# Fitting a minibinder to a phage tail assembly chaperone

A phenylalanine stands out from the strands of this target, offering a broad, nonpolar ring on a surface rich in charged side chains. It belongs to the phage tail assembly chaperone protein (E, or 41 or 14) from Alphaproteobacteria, and the sequence used here may represent a single domain.

Target sequence: MTERVRLSNRRPSELIDFEFRGRPYILGLSRYRDGRVSEVFIDAPKAATDAGSDARDAAVALRIAFQHGVPADAIRAAVTREADGTAAGIVGAALDIIAGG

Starting minibinder, 93 residues: SIKRYIFTWDFDDDFDDEDVRLTYEFFEWVARFADRKGYRRVSQLSDDEFNQVYDDFRNYALDDPSLSDDDRRELRRRIRRVRRVLRNAVRNN

Computed backbone of the complex, before any changes:
Amino acid sequence: MTERVRLSNRRPSELIDFEFRGRPYILGLSRYRDGRVSEVFIDAPKAATDAGSDARDAAVALRIAFQHGVPADAIRAAVTREADGTAAGIVGAALDIIAGG
Amino acid sequence: SIKRYIFTWDFDDDFDDEDVRLTYEFFEWVARFADRKGYRRVSQLSDDEFNQVYDDFRNYALDDPSLSDDDRRELRRRIRRVRRVLRNAVRNN
């Protein structure tokens, strides 16, 4: 198992507002010095409780994966897409923003 | 539309994942205030404006009847830790 890479206390970060399936979300992200994403937070301050919980759990899973060396593009390539190519779920939506941003 | 705020954190060594999450949540309140004022950078908040946002966020977060006494005490401690880190980040960004 790849050892978890620690974040420095001083780290560059972004906060990004976005909408997914008609609901506002907030994406927070930080990066290692080499530019790879190290940390993701997703919050749904106006969404229903279930959508907010799903978003927070997705962010926890992504954060752990990234800190164990999983490339963001590997996850992005595997997530579910609608027929028109848009993300089917919050994980894909967030990863699209990270990649397209 | 997508709004993007770019900043640098300077977290304390003892921040756990919940402290970090709470920092992002609090920063959202700062960013929304700045947006309503037409500020381009969060560093444009005065100390009085930051204190207003802090008081509003603190009252919102602690005004939750589902919190146990122990959870409320812990949340209060976390908010104090987060305030210091966020004040520095806001001033420098």

All structures were computed, and so was every verdict on whether a replacement helped, hurt or preserved binding; nothing was measured.

In the starting model, the binder's first strand and the following loop ran alongside target residues N9 to D17, joined to them by backbone hydrogen bonds. The binder's first helix lay across target I26, G28 and the phenylalanine, F41. Each variant made one replacement in the running best and was compared with it.

## 1. Y24I

Replacing Y24 in the binder's first helix with isoleucine was predicted to weaken binding. The tyrosine had rested against target G28 and F41 while hydrogen bonding to S13 and S30. Isoleucine has neither its reach nor its hydroxyl, which may explain the loss, although the variant could not be placed reliably on the target. The starting design remained the running best.

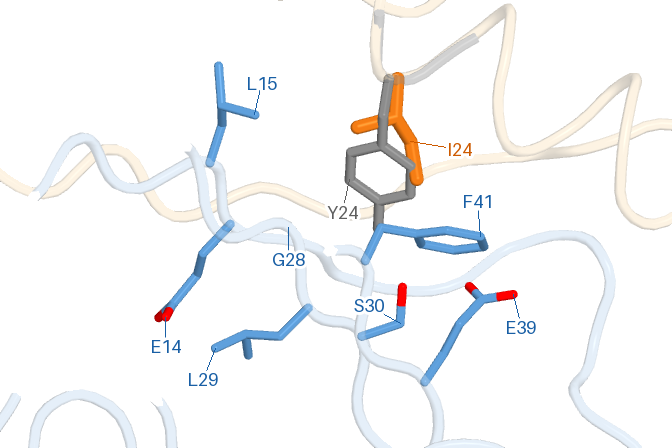
Y24I laid onto the earlier design's pose, with the old side chain in gray, the new one in orange and target residues, including G28, S30 and F41, in blue. Here and below, any dashes link polar atoms that lie close in one sampled model; the description keeps to bonds found in a majority of the models.

## 2. R21V

R21V, in the same helix, ranked about the same. The arginine had leaned on target F41, whereas valine only grazed F41 and R63, and binder Y24 lost its hydrogen bond to target S13. In this setting the long side chain apparently offered little advantage. The replacement was not kept.

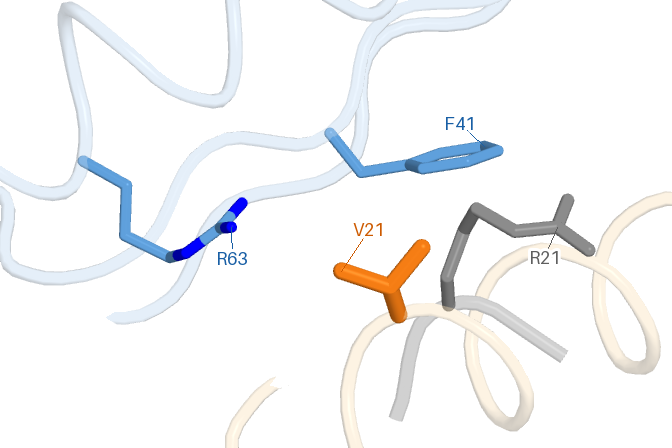
R21V beside target F41 and R63.

## 3. D13L

Predicted binding was essentially unchanged by D13L, in the loop after the binder's first strand. The aspartate's hydrogen bond to target N9 gave way to simple contact between leucine and N9, and binder Y24 again lost its bond to target S13. The loop seemed to tolerate either chemistry, and D13 stayed.

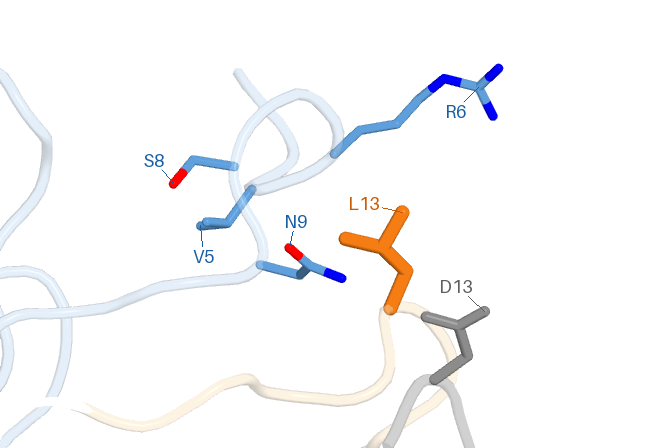
D13L with target V5, R6, S8 and N9.

## 4. W9F

W9F, on the binder's first strand, brought a predicted gain. Both residues made a backbone hydrogen bond with target R11, but where tryptophan had hydrogen bonded to target S13, phenylalanine sat against it.

Elsewhere, binder D17 formed a salt bridge with target R63 while approaching the like-charged E39. Binder R21 reached target D43, and binder E28 was no longer close to that acid. The smaller ring may have let the helix settle more favorably. W9F was carried forward.

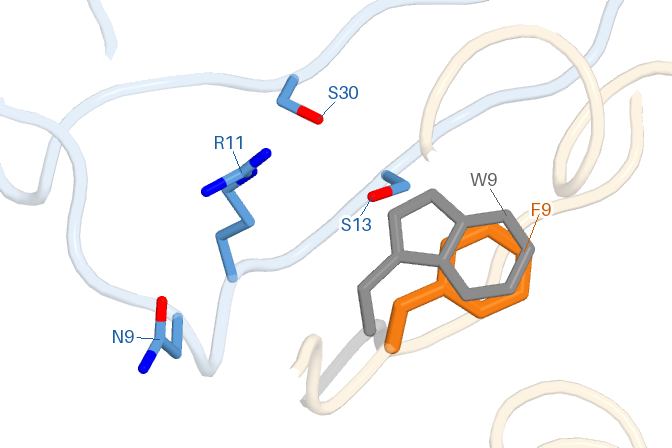
W9F among target N9, R11, S13 and S30.

## 5. F27G

With F27G in its first helix, the binder ranked far better. In the running best the phenylalanine only brushed target L15, and glycine did likewise. Binder I6 and T8 gained contacts with target E14 and P12, respectively, while binder Y24 lost a hydrogen bond to the target L29 backbone and binder E28 left target L15.

Glycine usually destabilizes a helix, and these contacts do not readily explain so large a gain. Perhaps removing the ring gave the strand and helix room to adjust. This variant became the running best.

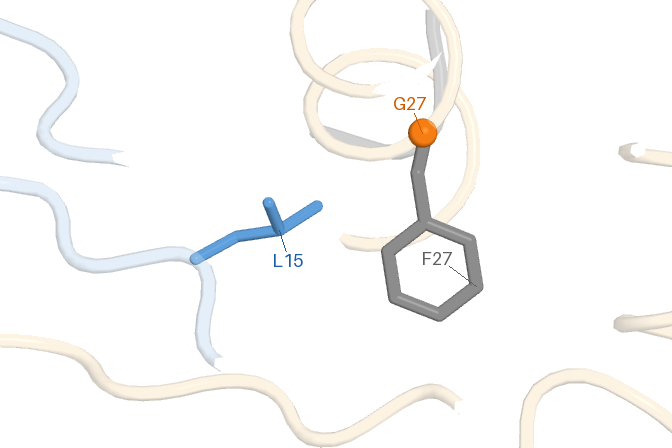
F27G near target L15.

## 6. Y5V

A large predicted loss followed Y5V on the binder's strand. By now the tyrosine lay against target L15 and hydrogen bonded to target D17. Valine preserved both the backbone pairing and the contact with L15, but it has no polar group to offer D17. That missing bond probably contributed, as may the loss of one between binder Y60 and the target K46 backbone. Y5 was retained.

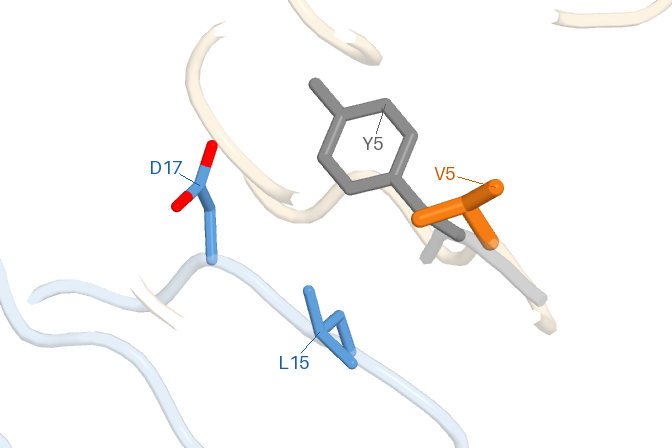
Y5V with target L15 and D17.

## 7. Y5L

Leucine at the same position, Y5L, ranked far worse than the running best. The backbone bond to target L15 survived, but the side chain neither nestled against L15 nor bonded to target D17. A longer aliphatic group was apparently no substitute for a ring tipped with a hydroxyl, and the variant was dropped.

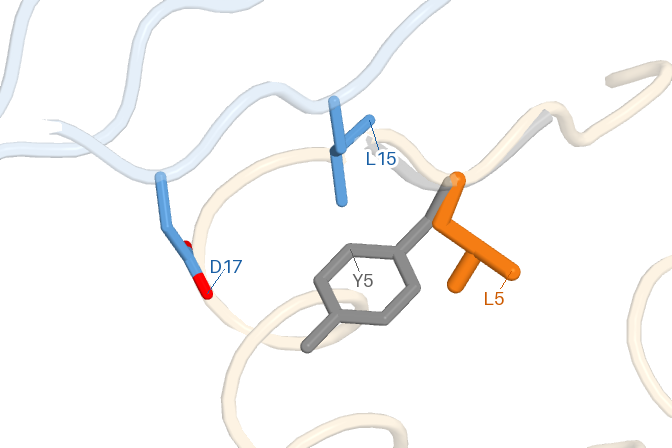
Y5L next to target L15 and D17.

## 8. D10E

Lengthening an acid on the binder's strand, D10E, left predicted binding about level. Aspartate had only skimmed target N9 and R10, while glutamate lay along R10 and formed a salt bridge with it. Ion pairs compete with water and restrict flexible side chains, which may be why this one brought no clear benefit. The running best kept D10.

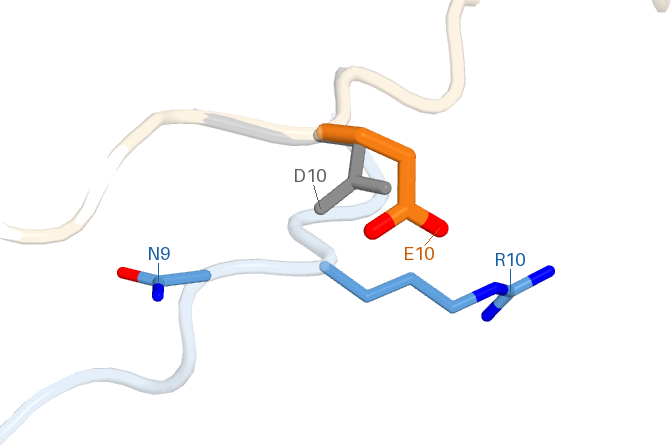
D10E beside target N9 and R10.

## 9. K3Y

K3Y, near the start of the binder's strand, was predicted to weaken binding greatly. The backbone hydrogen bond with target D17 persisted, but binder I6 lost contact with target E14, and binder E25 came close to the like-charged target D43. Removing a positive charge beside the acidic target D17 is a plausible cause, though the lysine had shown no salt bridge. K3 stayed.

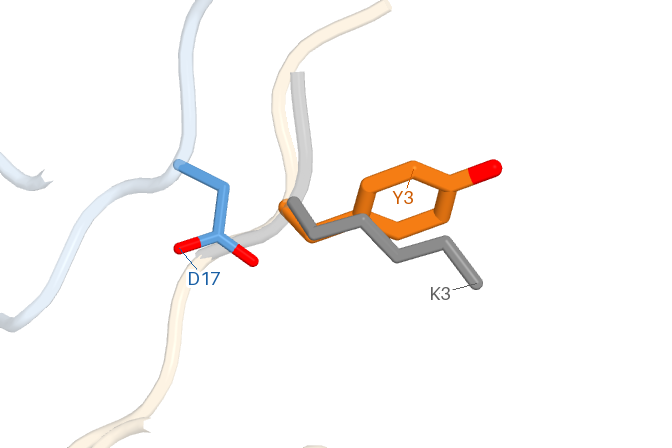
K3Y alongside target D17.

## 10. F7I

F7I, in the middle of the binder's strand, was predicted to strengthen binding. Isoleucine maintained the backbone bond with target S13 but gave up the ring's contact with target L15. Binder Y24 gained contact with target L29, and binder I6 parted from target E14.

The contacts alone offer no clear explanation. Isoleucine's branched side chain favors strand geometry, so it may have supported the pairing while keeping the position nonpolar. It joined W9F and F27G in the running best.

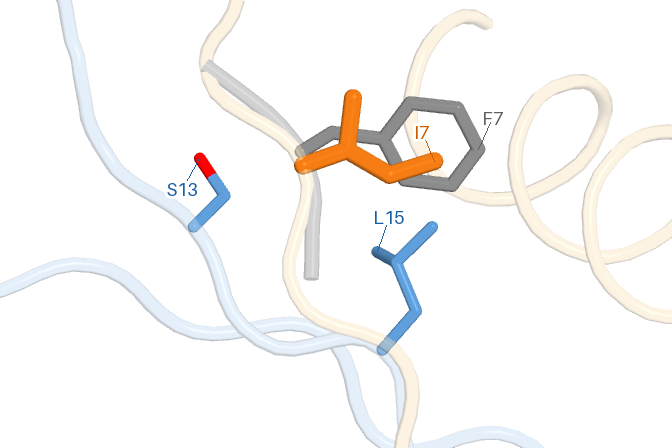
F7I with target S13 and L15.

## 11. Y5V

Repeated with I7 in place, Y5V ranked far worse. Valine held the backbone bond to target L15 but lost the side-chain contact with it, along with the hydrogen bond to target D17. New links from binder R4 to the target I97 backbone and from binder R32 to target D17 apparently could not compensate. The tyrosine remained.

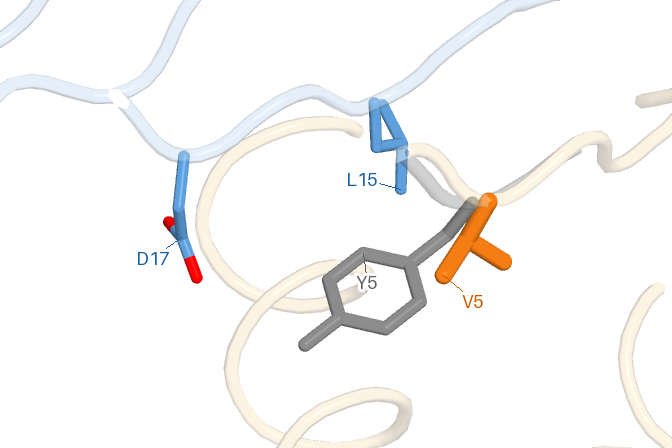
Y5V near target L15 and D17.

## 12. R21A

Trimming binder R21 to alanine produced a large predicted loss. In the running best, this arginine stretched across target F41, D43 and R56, forming a salt bridge with D43 despite the nearby positive charge of R56. Alanine made no lasting contact, and binder Y5 lost its side-chain hold on target L15 and D17.

The earlier tolerance of valine may reflect context, since R21 had no salt bridge to lose in the starting design. R21A was set aside.

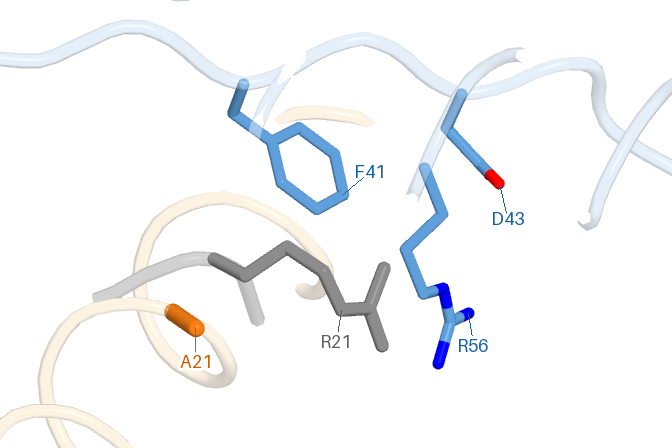
R21A with target F41, D43 and R56.

## 13. Y5R

The variant carrying Y5R on the strand ranked far worse. Arginine could in principle pair with target D17, but in the model it kept only the backbone bond to target L15. Binder R32 bridged to that aspartate instead, and binder I7 and F9 met target L15. Tyrosine's combination of shape and hydrogen bonding seemed hard to replace, and the running best was unchanged.

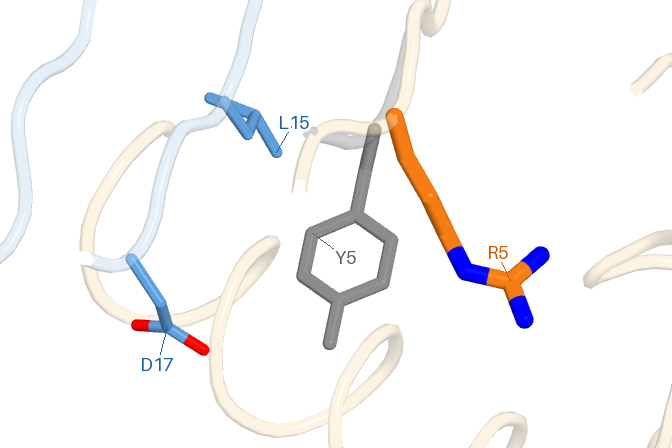
Y5R beside target L15 and D17.

## 14. D63P

D63P, in a loop beyond the binder's second helix, was predicted to weaken binding sharply. The aspartate's backbone had hydrogen bonded to target K46, whereas proline had no consistent target partner. Binder Y60 also lost the bond from its backbone to K46, and binder Y5 its bond to target D17. Proline restricts backbone geometry and may have reshaped the loop. It was not adopted.

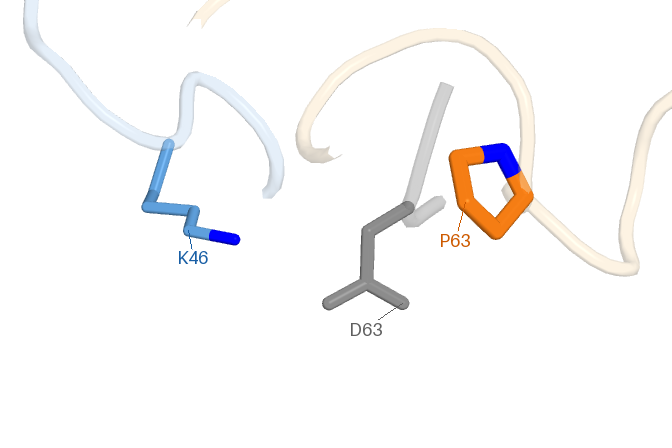
D63P near target K46.

## 15. R21M

Methionine at binder position 21 gave a large predicted loss. It still touched target F41, but its other partner was R63 rather than D43 and R56, and the salt bridge was gone. As with alanine, binder Y5 lost its side-chain contacts. A long, flexible chain without the charge appeared insufficient, so R21 stayed.

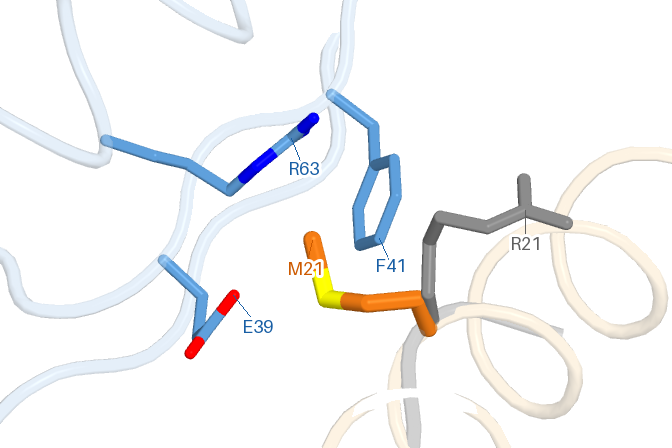
R21M with target E39, F41 and R63, the old binder laid onto the new pose.

## 16. G27Y

G27Y returned an aromatic ring to the binder's first helix and ranked far worse. Tyrosine pressed against target L15, which glycine had hardly reached, and the contacts of binder Y24 and E28 that had vanished with F27G reappeared. Meanwhile, binder Y5 lost its bond to target D17, and binder D10 lost the salt bridge it had by then formed with target R10.

Together with the phenylalanine result, this suggests that bulk here favored helix contacts at the strand's expense. Glycine was retained.

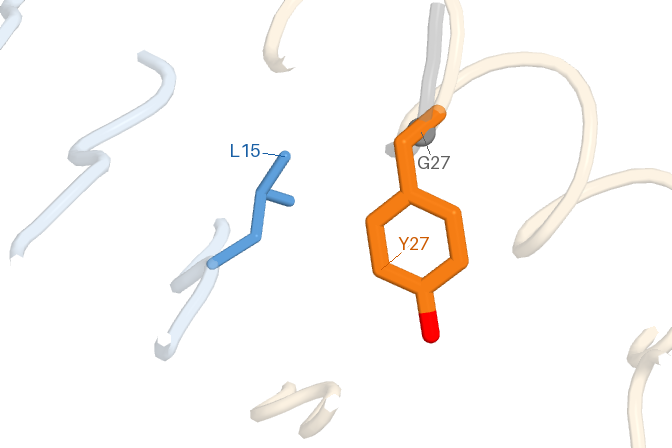
G27Y next to target L15.

## 17. I7S

A steep predicted loss came with I7S on the binder's strand. The backbone bond to target S13 was intact, but contacts fell away elsewhere: binder Y5's hydrogen bond to target D17, and the packing of binder D10 and V20 against target R10 and F41. Small, polar serine probably supported the strand less well than either isoleucine or phenylalanine. I7 remained.

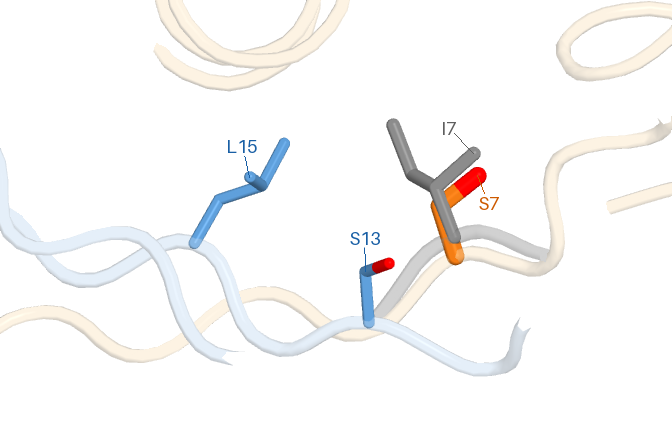
I7S with target S13 and L15.

## 18. K3R

Exchanging one basic residue for another, K3R, made no appreciable difference to the ranking. Arginine reproduced lysine's backbone bond and close contact with target D17. Set beside the tyrosine result, this fits a preference for a flexible, positive side chain. The running best kept its lysine.

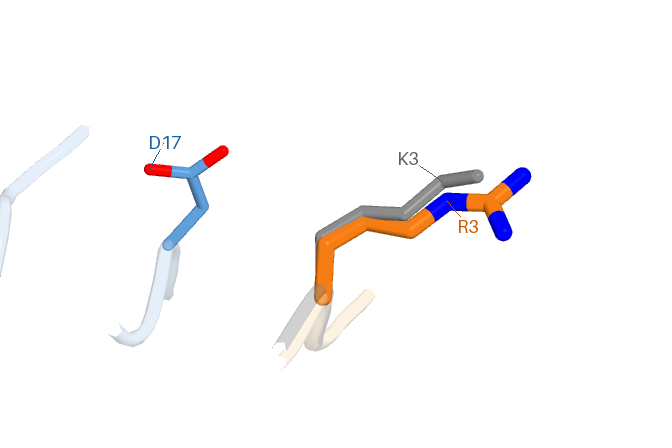
K3R alongside target D17.

## 19. R21L

Leucine in place of binder R21 was predicted to weaken binding substantially. It touched the same target residues, F41, D43 and R56, but could not form the salt bridge, and binder Y5 lost its bond to target D17. With the neighbors preserved, the missing charge is a likely cause. The replacement was not kept.

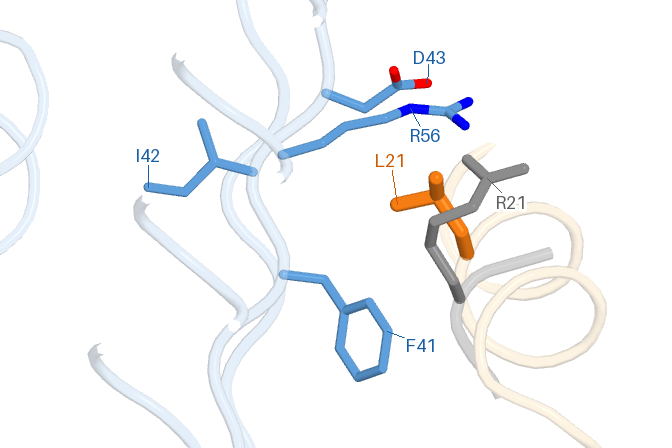
R21L among target F41, I42, D43 and R56.

## The overall best and what the target wants

The best design came from variant 10. It combined W9F, F27G and F7I, ranked far better than the start and had a confidently predicted interface.

Final sequence: SIKRYIITFDFDDDFDDEDVRLTYEFGEWVARFADRKGYRRVSQLSDDEFNQVYDDFRNYALDDPSLSDDDRRELRRRIRRVRRVLRNAVRNN

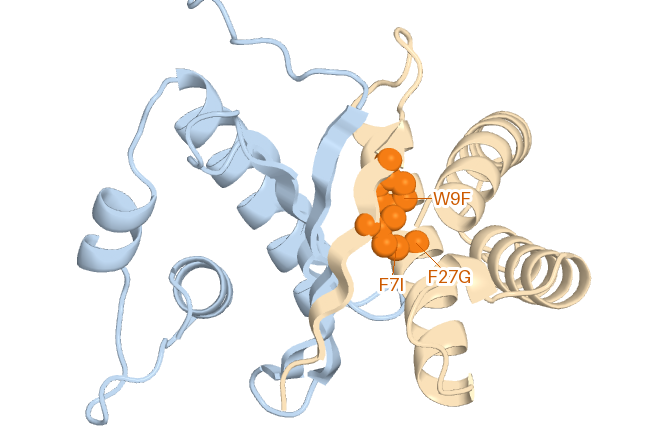
The whole final complex, with the target in pale blue, the binder in pale orange and the side chains that differ from the start as orange spheres.

The predictions favor a binder strand that pairs its backbone with target R11, S13, L15 and D17. Along it, they favor lysine or arginine at position 3, isoleucine at 7 and phenylalanine over tryptophan at 9. Position 5 does best with tyrosine, which can both cover target L15 and hydrogen bond to target D17. Backbone pairing alone appears insufficient, since it survived in many variants that ranked far worse.

On the binder's first helix, the models favor Y24 for its reach to target S13, G28 and F41, and glycine over an aromatic ring at 27. They also favor R21 wherever it can combine contact with target F41 and a salt bridge to D43. Farther along, the backbone at binder Y60 and D63 is best left able to meet target K46. Binder positions 10 and 13 each tolerated the one alternative tried.

The choices to avoid, by these predictions, are tyrosine at 3, aliphatic residues or arginine at 5, serine at 7, isoleucine at 24, aromatic bulk at 27, proline at 63, and a nonpolar residue at 21 once its salt bridge is in place.